Researcher: The target is a PDZ domain-containing protein from Nephilidae, possibly just one domain of it: MSAKCIWVQLNGPPWGFRMKEEIKGDGASLVVSRVNSKGREQGLKEGDRVLSVNGQPTAEMTHADAQRVIRESSSGIELQIERYSI

The starting design is a minibinder of 84 residues: GRSVGVAVKGGVVRISRSATPAARRRLRRLLNFFRASFTNATPEERARTRRILERAAARASGANREIIEAVIRAPKFSFEESRQ

Modelled complex:
Amino acid sequence: MSAKCIWVQLNGPPWGFRMKEEIKGDGASLVVSRVNSKGREQGLKEGDRVLSVNGQPTAEMTHADAQRVIRESSSGIELQIERYSI
Amino acid sequence: GRSVGVAVKGGVVRISRSATPAARRRLRRLLNFFRASFTNATPEERARTRRILERAAARASGANREIIEAVIRAPKFSFEESRQ
Repeated sequence: MSAKCIWVQLNGPPWGFRMKEEIKGDGASLVVSRVNSKGREQGLKEGDRVLSVNGQPTAEMTHADAQRVIRESSSGIELQIERYSI
Repeated sequence: GRSVGVAVKGGVVRISRSATPAARRRLRRLLNFFRASFTNATPEERARTRRILERAAARASGANREIIEAVIRAPKFSFEESRQ
């Protein structure tokens, strides 16, 4: 089992993915829940845990704040994600 | 101003037993961000993560800033959770 930190550039709306909040014993995480072909071509996969959006850690924002940042972007955004593989 | 009871000793973040549940959750989330960002990271990726946290600290104030600054100063990524 290993985790990777990956930087994903998304080129503009429509973004090609949706997020959901996943709750575990130590808190909530933002997780990529759906990815269409555009999102996959740009490097996203379902299950990716979103660590930062345009250089702002999701750890310091609410789920709603993270969605707002993405929604208000009119150009590309950069996501930092954590991906597990076994 | 300082009010959250967060300190760094021996490279480990310690949080006061009297800290609020919200402050503890925020610390935990930031330490997890730091650990996840550094796991299997290149030196360049680590530097990028430090800049992200430094900018976050610059935007924050009060207890939130104190928590972020403690995370930045914790070179071992270790944190002490409440004892069982």

Where does it sit?

Modeller: Nothing here has been made or assayed; structures and outcomes alike are predictions. Two binder helices cover a largely nonpolar patch formed by target W7, L51 and P57, with acidic residues around it. Helix 1 supplies F33 and A36, and helix 2 supplies R48 and I52. Each round alters the incumbent, the best design so far.

Researcher: What does F33V+R48K do?

Modeller: Binder F33 rests against target L51, P57 and Q80, while R48 lies on target W7 and forms a salt bridge with target E78. Predicted binding is far weaker. The variant has no reliable placement, so I can only infer that the shorter side chains cover the patch poorly.

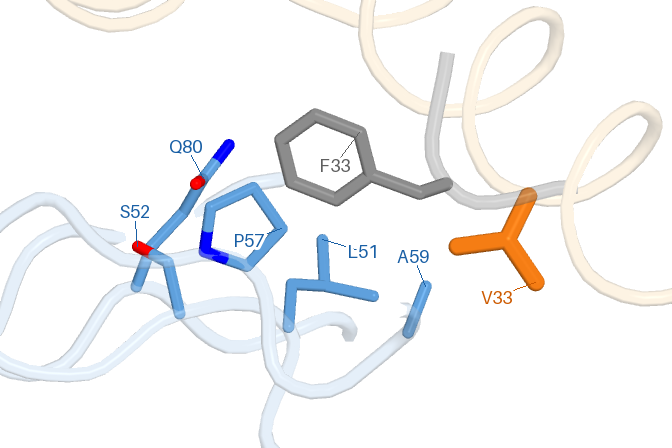
F33V laid onto the incumbent's pose, with the old side chain gray, the new one orange, and target residues including L51, P57 and Q80 blue. Dashes in these pictures mark polar contacts in a single prediction; the description keeps to bonds found in a majority of the models.

Researcher: And F33Y+R48M, at those same contacts?

Modeller: That comes out behind in the prediction, with its position uncertain. Tyrosine brings a hydroxyl to a greasy surface and methionine cannot form a salt bridge; either could be responsible.

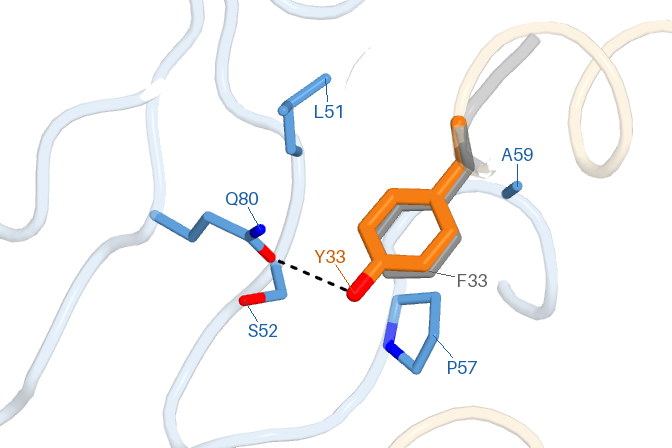
F33Y with target L51, P57 and Q80.

Researcher: What about R28Y+F33L+S37H, all in helix 1?

Modeller: Besides the F33 contacts, this involves R28, which leans on target D26, and S37, which hydrogen-bonds to target Q80. The combination is expected to hurt. No dependable arrangement emerges, though losing the flat ring or crowding target Q80 with histidine might contribute.

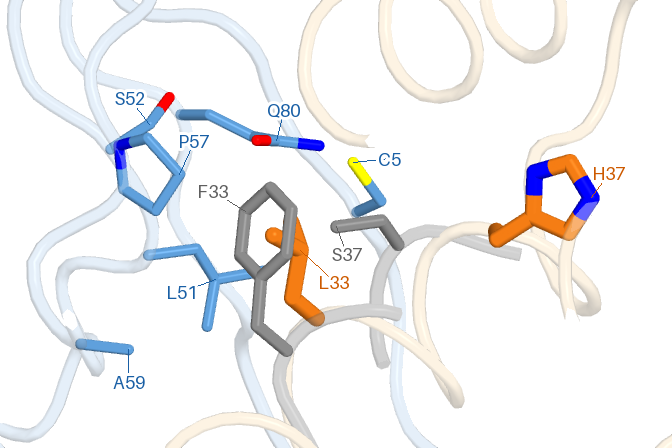
F33L+S37H near target C5, L51, P57 and Q80.

Researcher: How does R29K+E45K+L53M fare?

Modeller: R29 in helix 1 hydrogen-bonds to the backbone of target T58 and touches target A59. In helix 2, E45 grazes target C5 and W7, and L53 has no lasting contact. The modelled interface deteriorates sharply, leaving no trustworthy pose. Lysine may poorly reproduce arginine's hydrogen bonding, but the three replacements cannot be separated.

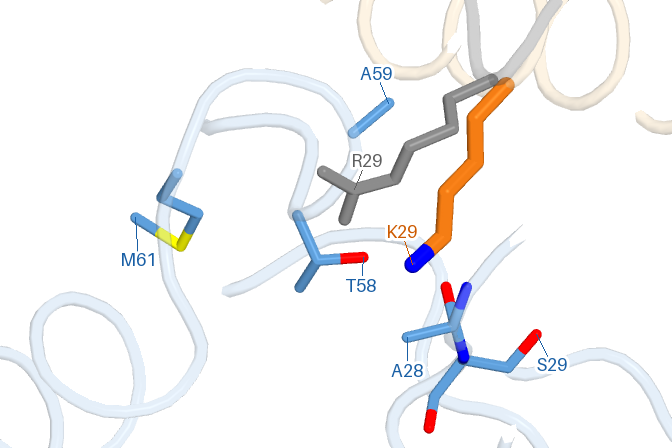
R29K overlaid on the incumbent's pose, beside target T58, A59 and M61.

Researcher: Take A36N+R48V.

Modeller: A36 nestles against target L51 and E82, and R48 spans target W7 and E78. This falls far behind in the prediction, without a clear binding position. Asparagine may be too large and polar for alanine's place, and valine has neither arginine's reach nor its charge.

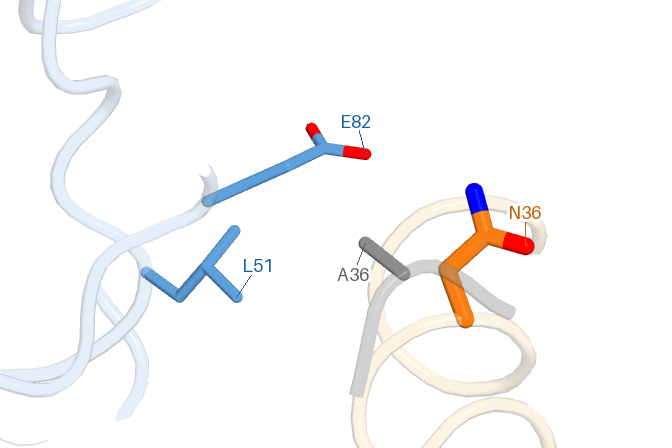
A36N overlaid on the incumbent's pose, with target L51 and E82.

Researcher: What happens with R28V+R35K?

Modeller: In helix 1, R28 meets target D26 and R35 brushes target E82. Predicted binding is weaker. V28 hardly reaches target D26 and K35 holds no steady contact, which suggests that reach toward these acidic residues matters.

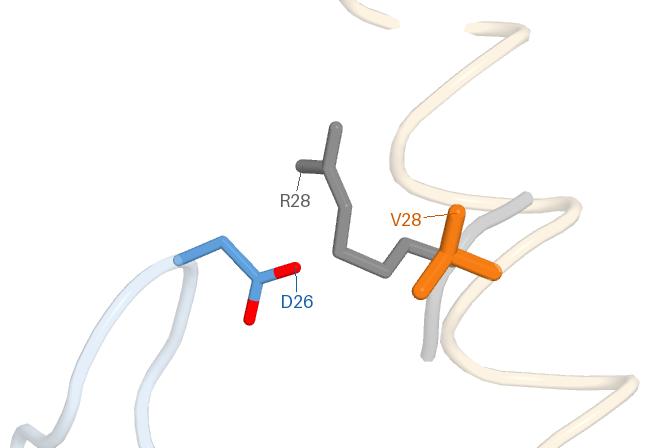
R28V beside target D26.

Researcher: And with R26F+N64K?

Modeller: R26 in helix 1 only skims target E60, and N64 in helix 3 has no regular partner. The modelled interface improves, and this becomes the incumbent. F26 settles against target A59 and E60, while K64 still lacks a steady contact. The ring plausibly covers the alanine's methyl group and the glutamate's carbon chain, although its effect is not isolated from N64K.

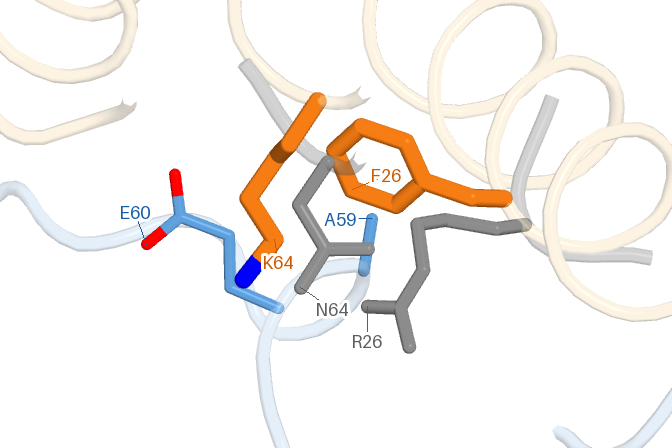
R26F+N64K with target A59 and E60.

Researcher: From there, what does A36G+E45K do?

Modeller: A36 still sits against target L51 and E82; E45 has no consistent contact in this incumbent. Predicted binding is much weaker, and the placement is unresolved. Glycine removes a contacting methyl group and tends to loosen helices, but the charge reversal could also matter, since both variants carrying E45K fare badly.

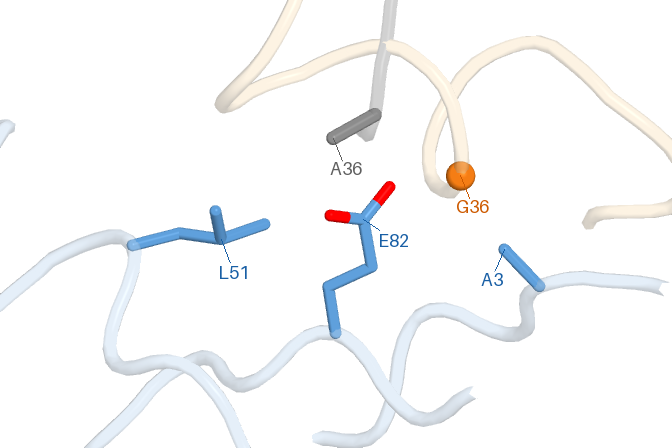
A36G with target A3, L51 and E82.

Researcher: How about F33E+I68M?

Modeller: F33 covers target L51 and P57, whereas I68 in helix 3 makes no stable contact. The pair is expected to hurt. E33 only brushes the surface, and binder F34 takes over target L51 and P57. Binder A36 shifts from target L51 to A3, M68 meets target E60, and R35 loses the salt bridge it makes with target E82 in the incumbent. The helix seems to rearrange because a charge suits the nonpolar patch poorly.

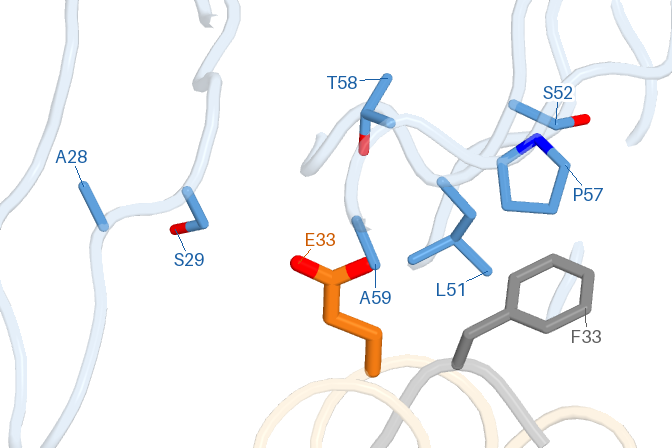
F33E among target L51, P57, T58 and A59.

Researcher: What comes of R29M+A56K?

Modeller: R29 now hydrogen-bonds to the backbone of target T58 and A59, and A56 in helix 2 lightly touches target E60. The variant lands far behind in the prediction and has no convincing pose. Methionine's side chain cannot donate those bonds, and lysine might crowd position 56 despite the nearby acid.

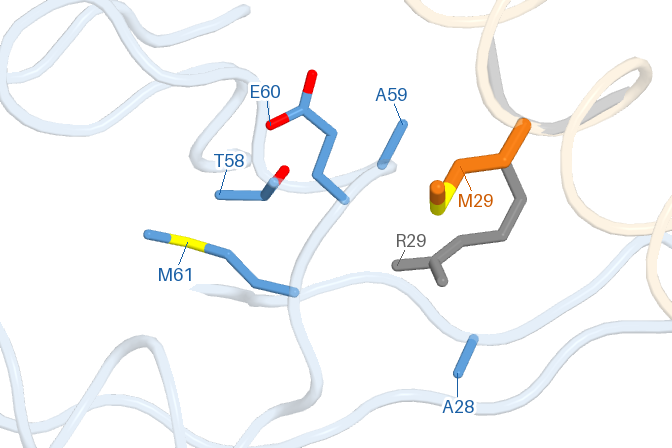
R29M overlaid on the incumbent's pose, near target T58, A59 and M61.

Researcher: Consider F33Y+N40F+R48G.

Modeller: N40, in a binder loop, hydrogen-bonds to the backbone of target A3. F33 lies over target L51 and P57, and R48 engages target W7 and E78. The modelled interface deteriorates severely. New contacts cannot be trusted, but phenylalanine lacks asparagine's polar group and glycine has no side chain, so several attachments probably fail together.

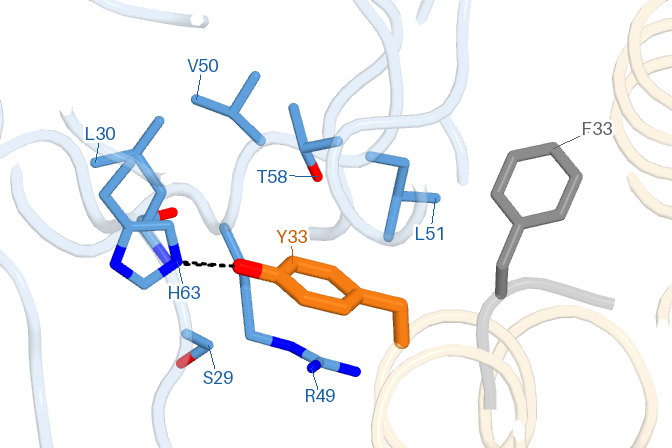
F33Y with target R49, V50, L51 and T58.

Researcher: And R29K+A56V?

Modeller: Again R29 holds the backbone of target T58 and A59, while A56 just reaches target E60. Predicted binding is weaker. K29 still touches target A59 but loses the hydrogen bonds, and V56 presses against target P57 and E60. The added packing apparently cannot make up for arginine's branched tip, which donates bonds in several directions.

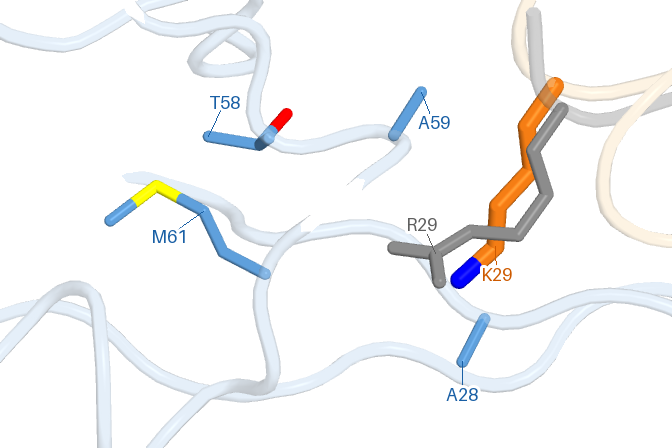
R29K with target A28, T58, A59 and M61.

Researcher: What if both rings change, in F26I+F33V?

Modeller: F26 covers target A59 and E60, and F33 covers target L51 and P57. This is expected to hurt greatly, and no settled pose results. Both new residues branch close to the backbone, so they may suit the helix less well while also covering less surface.

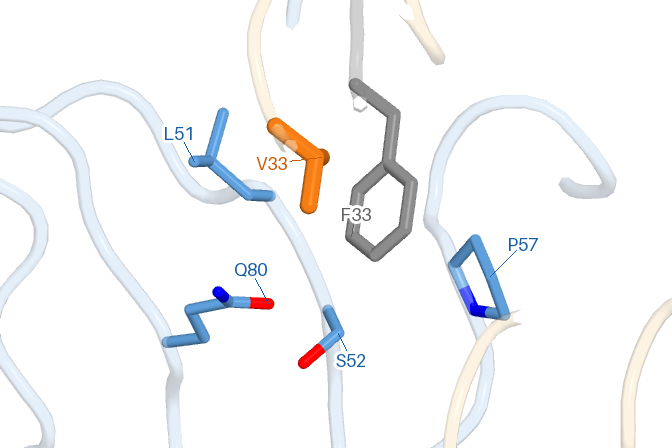
F33V with target L51, P57 and Q80.

Researcher: Where does L31F+R48E land?

Modeller: L31 in helix 1 has no persistent contact; R48 lies along target W7 and pairs with target E78. It comes out far behind in the prediction. The geometry is uncertain, but putting an acid opposite target E78 would likely turn attraction into repulsion.

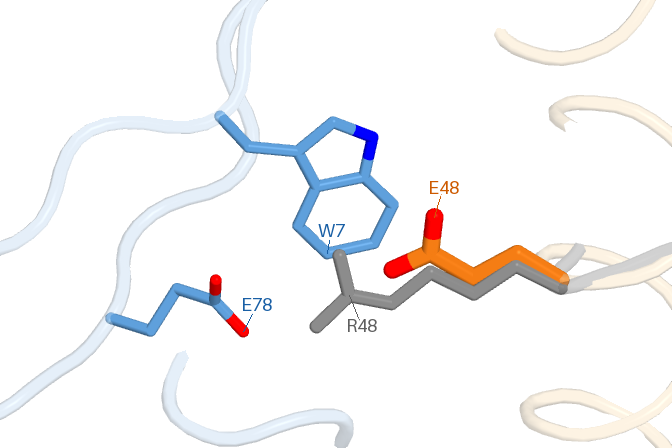
R48E overlaid on the incumbent's pose, with target W7 and E78.

Researcher: What about R28Y+R35L+I52L?

Modeller: R28 touches target D26, R35 forms a salt bridge with target E82, and I52 fits against target W7, G55 and P57. Predicted binding is far weaker, with no credible placement. Two positive charges vanish beside acids, and leucine's different branching may fit less well, but their shares are unknown.

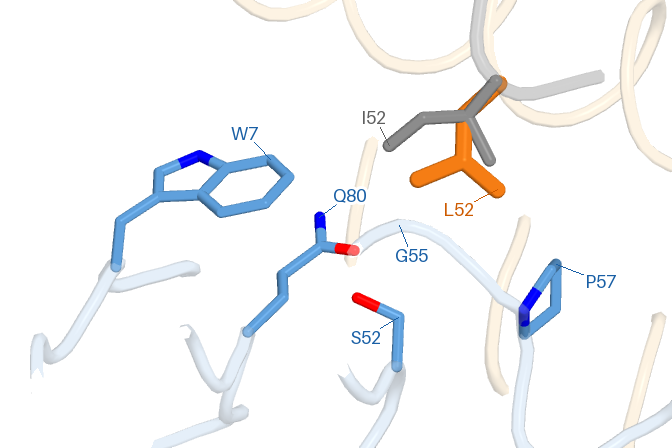
I52L with target W7, G55 and P57.

Researcher: How does R28K+R59K compare?

Modeller: R28 rests on target D26, and R59 in helix 2 makes a salt bridge with target E60. The modelled interface deteriorates. K28 gains a salt bridge with target D26, but K59 no longer holds the target. That loss may outweigh the gain, even though the overall charge is unchanged.

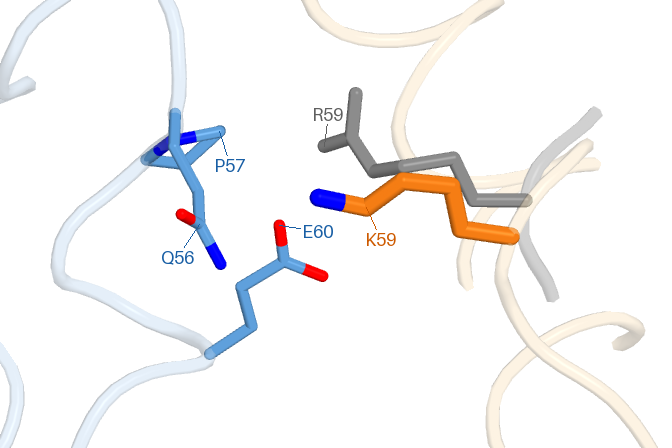
R59K near target Q56, P57 and E60.

Researcher: And S37A+T49S?

Modeller: S37 hydrogen-bonds to target Q80, which T49 in helix 2 only grazes. The pair comes out ahead in the prediction and is carried forward. S49 takes over that bond, while A37 lightly touches target C5, L51 and Q80. Binder F33 trades target P57 for Q80, and binder A56 meets target P57. Perhaps the glutamine is better served from helix 2, with alanine steadying helix 1.

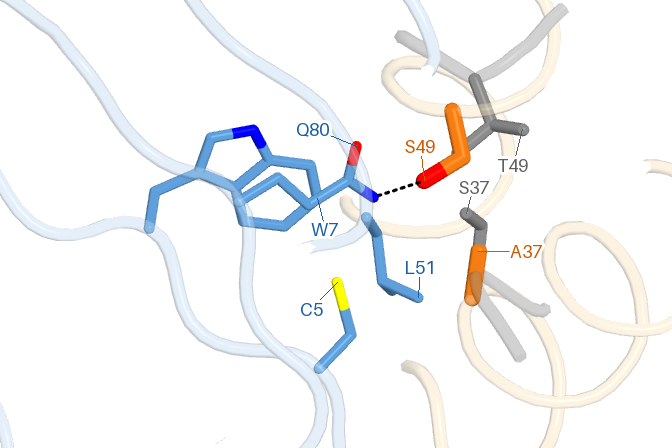
S37A+T49S with target C5, W7, L51 and Q80.

Researcher: What does S18R+F34K+S49T do?

Modeller: Neither S18, in a loop, nor F34, in helix 1, steadily touches the target, while S49 bonds to target Q80. Predicted binding is stronger, making this the incumbent. The restored T49 keeps the bond, so serine is not required for it. R18 and K34 find no steady partners, F33 regains target P57, and R35 loses its salt bridge with target E82. These contacts do not clearly explain the gain.

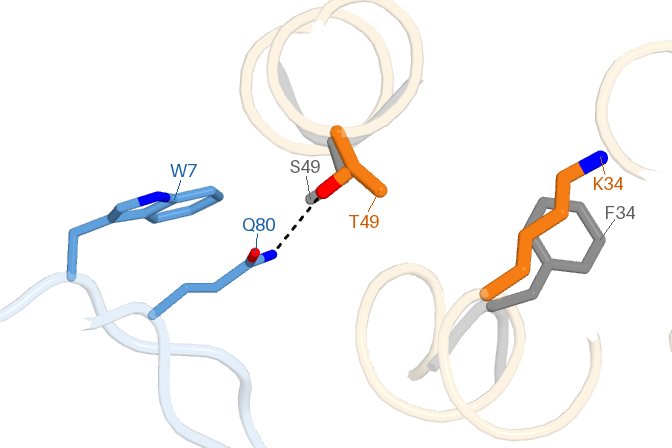
S49T+F34K with target W7 and Q80.

Researcher: Which design is best overall?

Modeller: The one carrying S18R+R26F+F34K+S37A+N64K, with a confidently modelled interface and far stronger predicted binding than the start: GRSVGVAVKGGVVRISRRATPAARRFLRRLLNFKRAAFTNATPEERARTRRILERAAARASGAKREIIEAVIRAPKFSFEESRQ

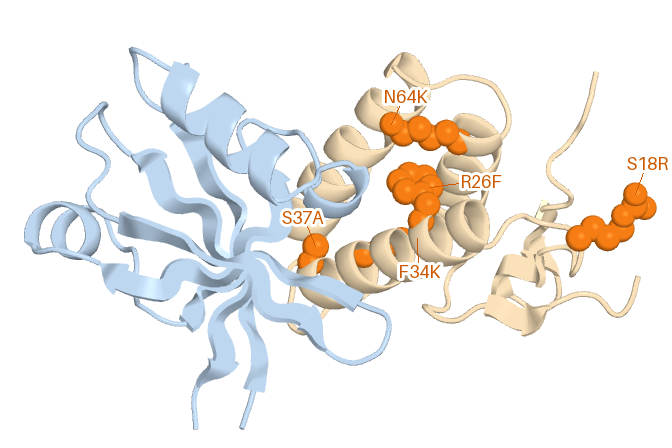
The whole final complex, with the target pale blue, the binder pale orange, and side chains that differ from the start as orange spheres.

Researcher: So what does this target want from a binder?

Modeller: The predictions favor a nonpolar centre surrounded by long, positive side chains, though every round combines replacements, so individual preferences are inferred. In the centre, they favor phenylalanine at binder position 33 over target L51, P57 and Q80, a small alanine at 36, and isoleucine at 52 against target G55 and P57. Binder F26 extends the coverage to target A59 and E60.

Around that centre, they favor binder arginines: R29 bonding to the backbone of target A28, T58, A59 and M61, R48 engaging target W7 and E78, and R28 and R59 pairing with target D26 and E60 respectively. Binder N40 holds the backbone of target A3, and a small hydroxyl-bearing residue at 49 bonds to target Q80 when 37 is alanine. In the best design, binder E45 also rests on target W7, and K64 on target E60.

The predictions argue against changing the ring at 33, replacing alanine at 36, or exchanging those four arginines, even for lysine. Reach and hydrogen-bond geometry appear to matter here alongside charge.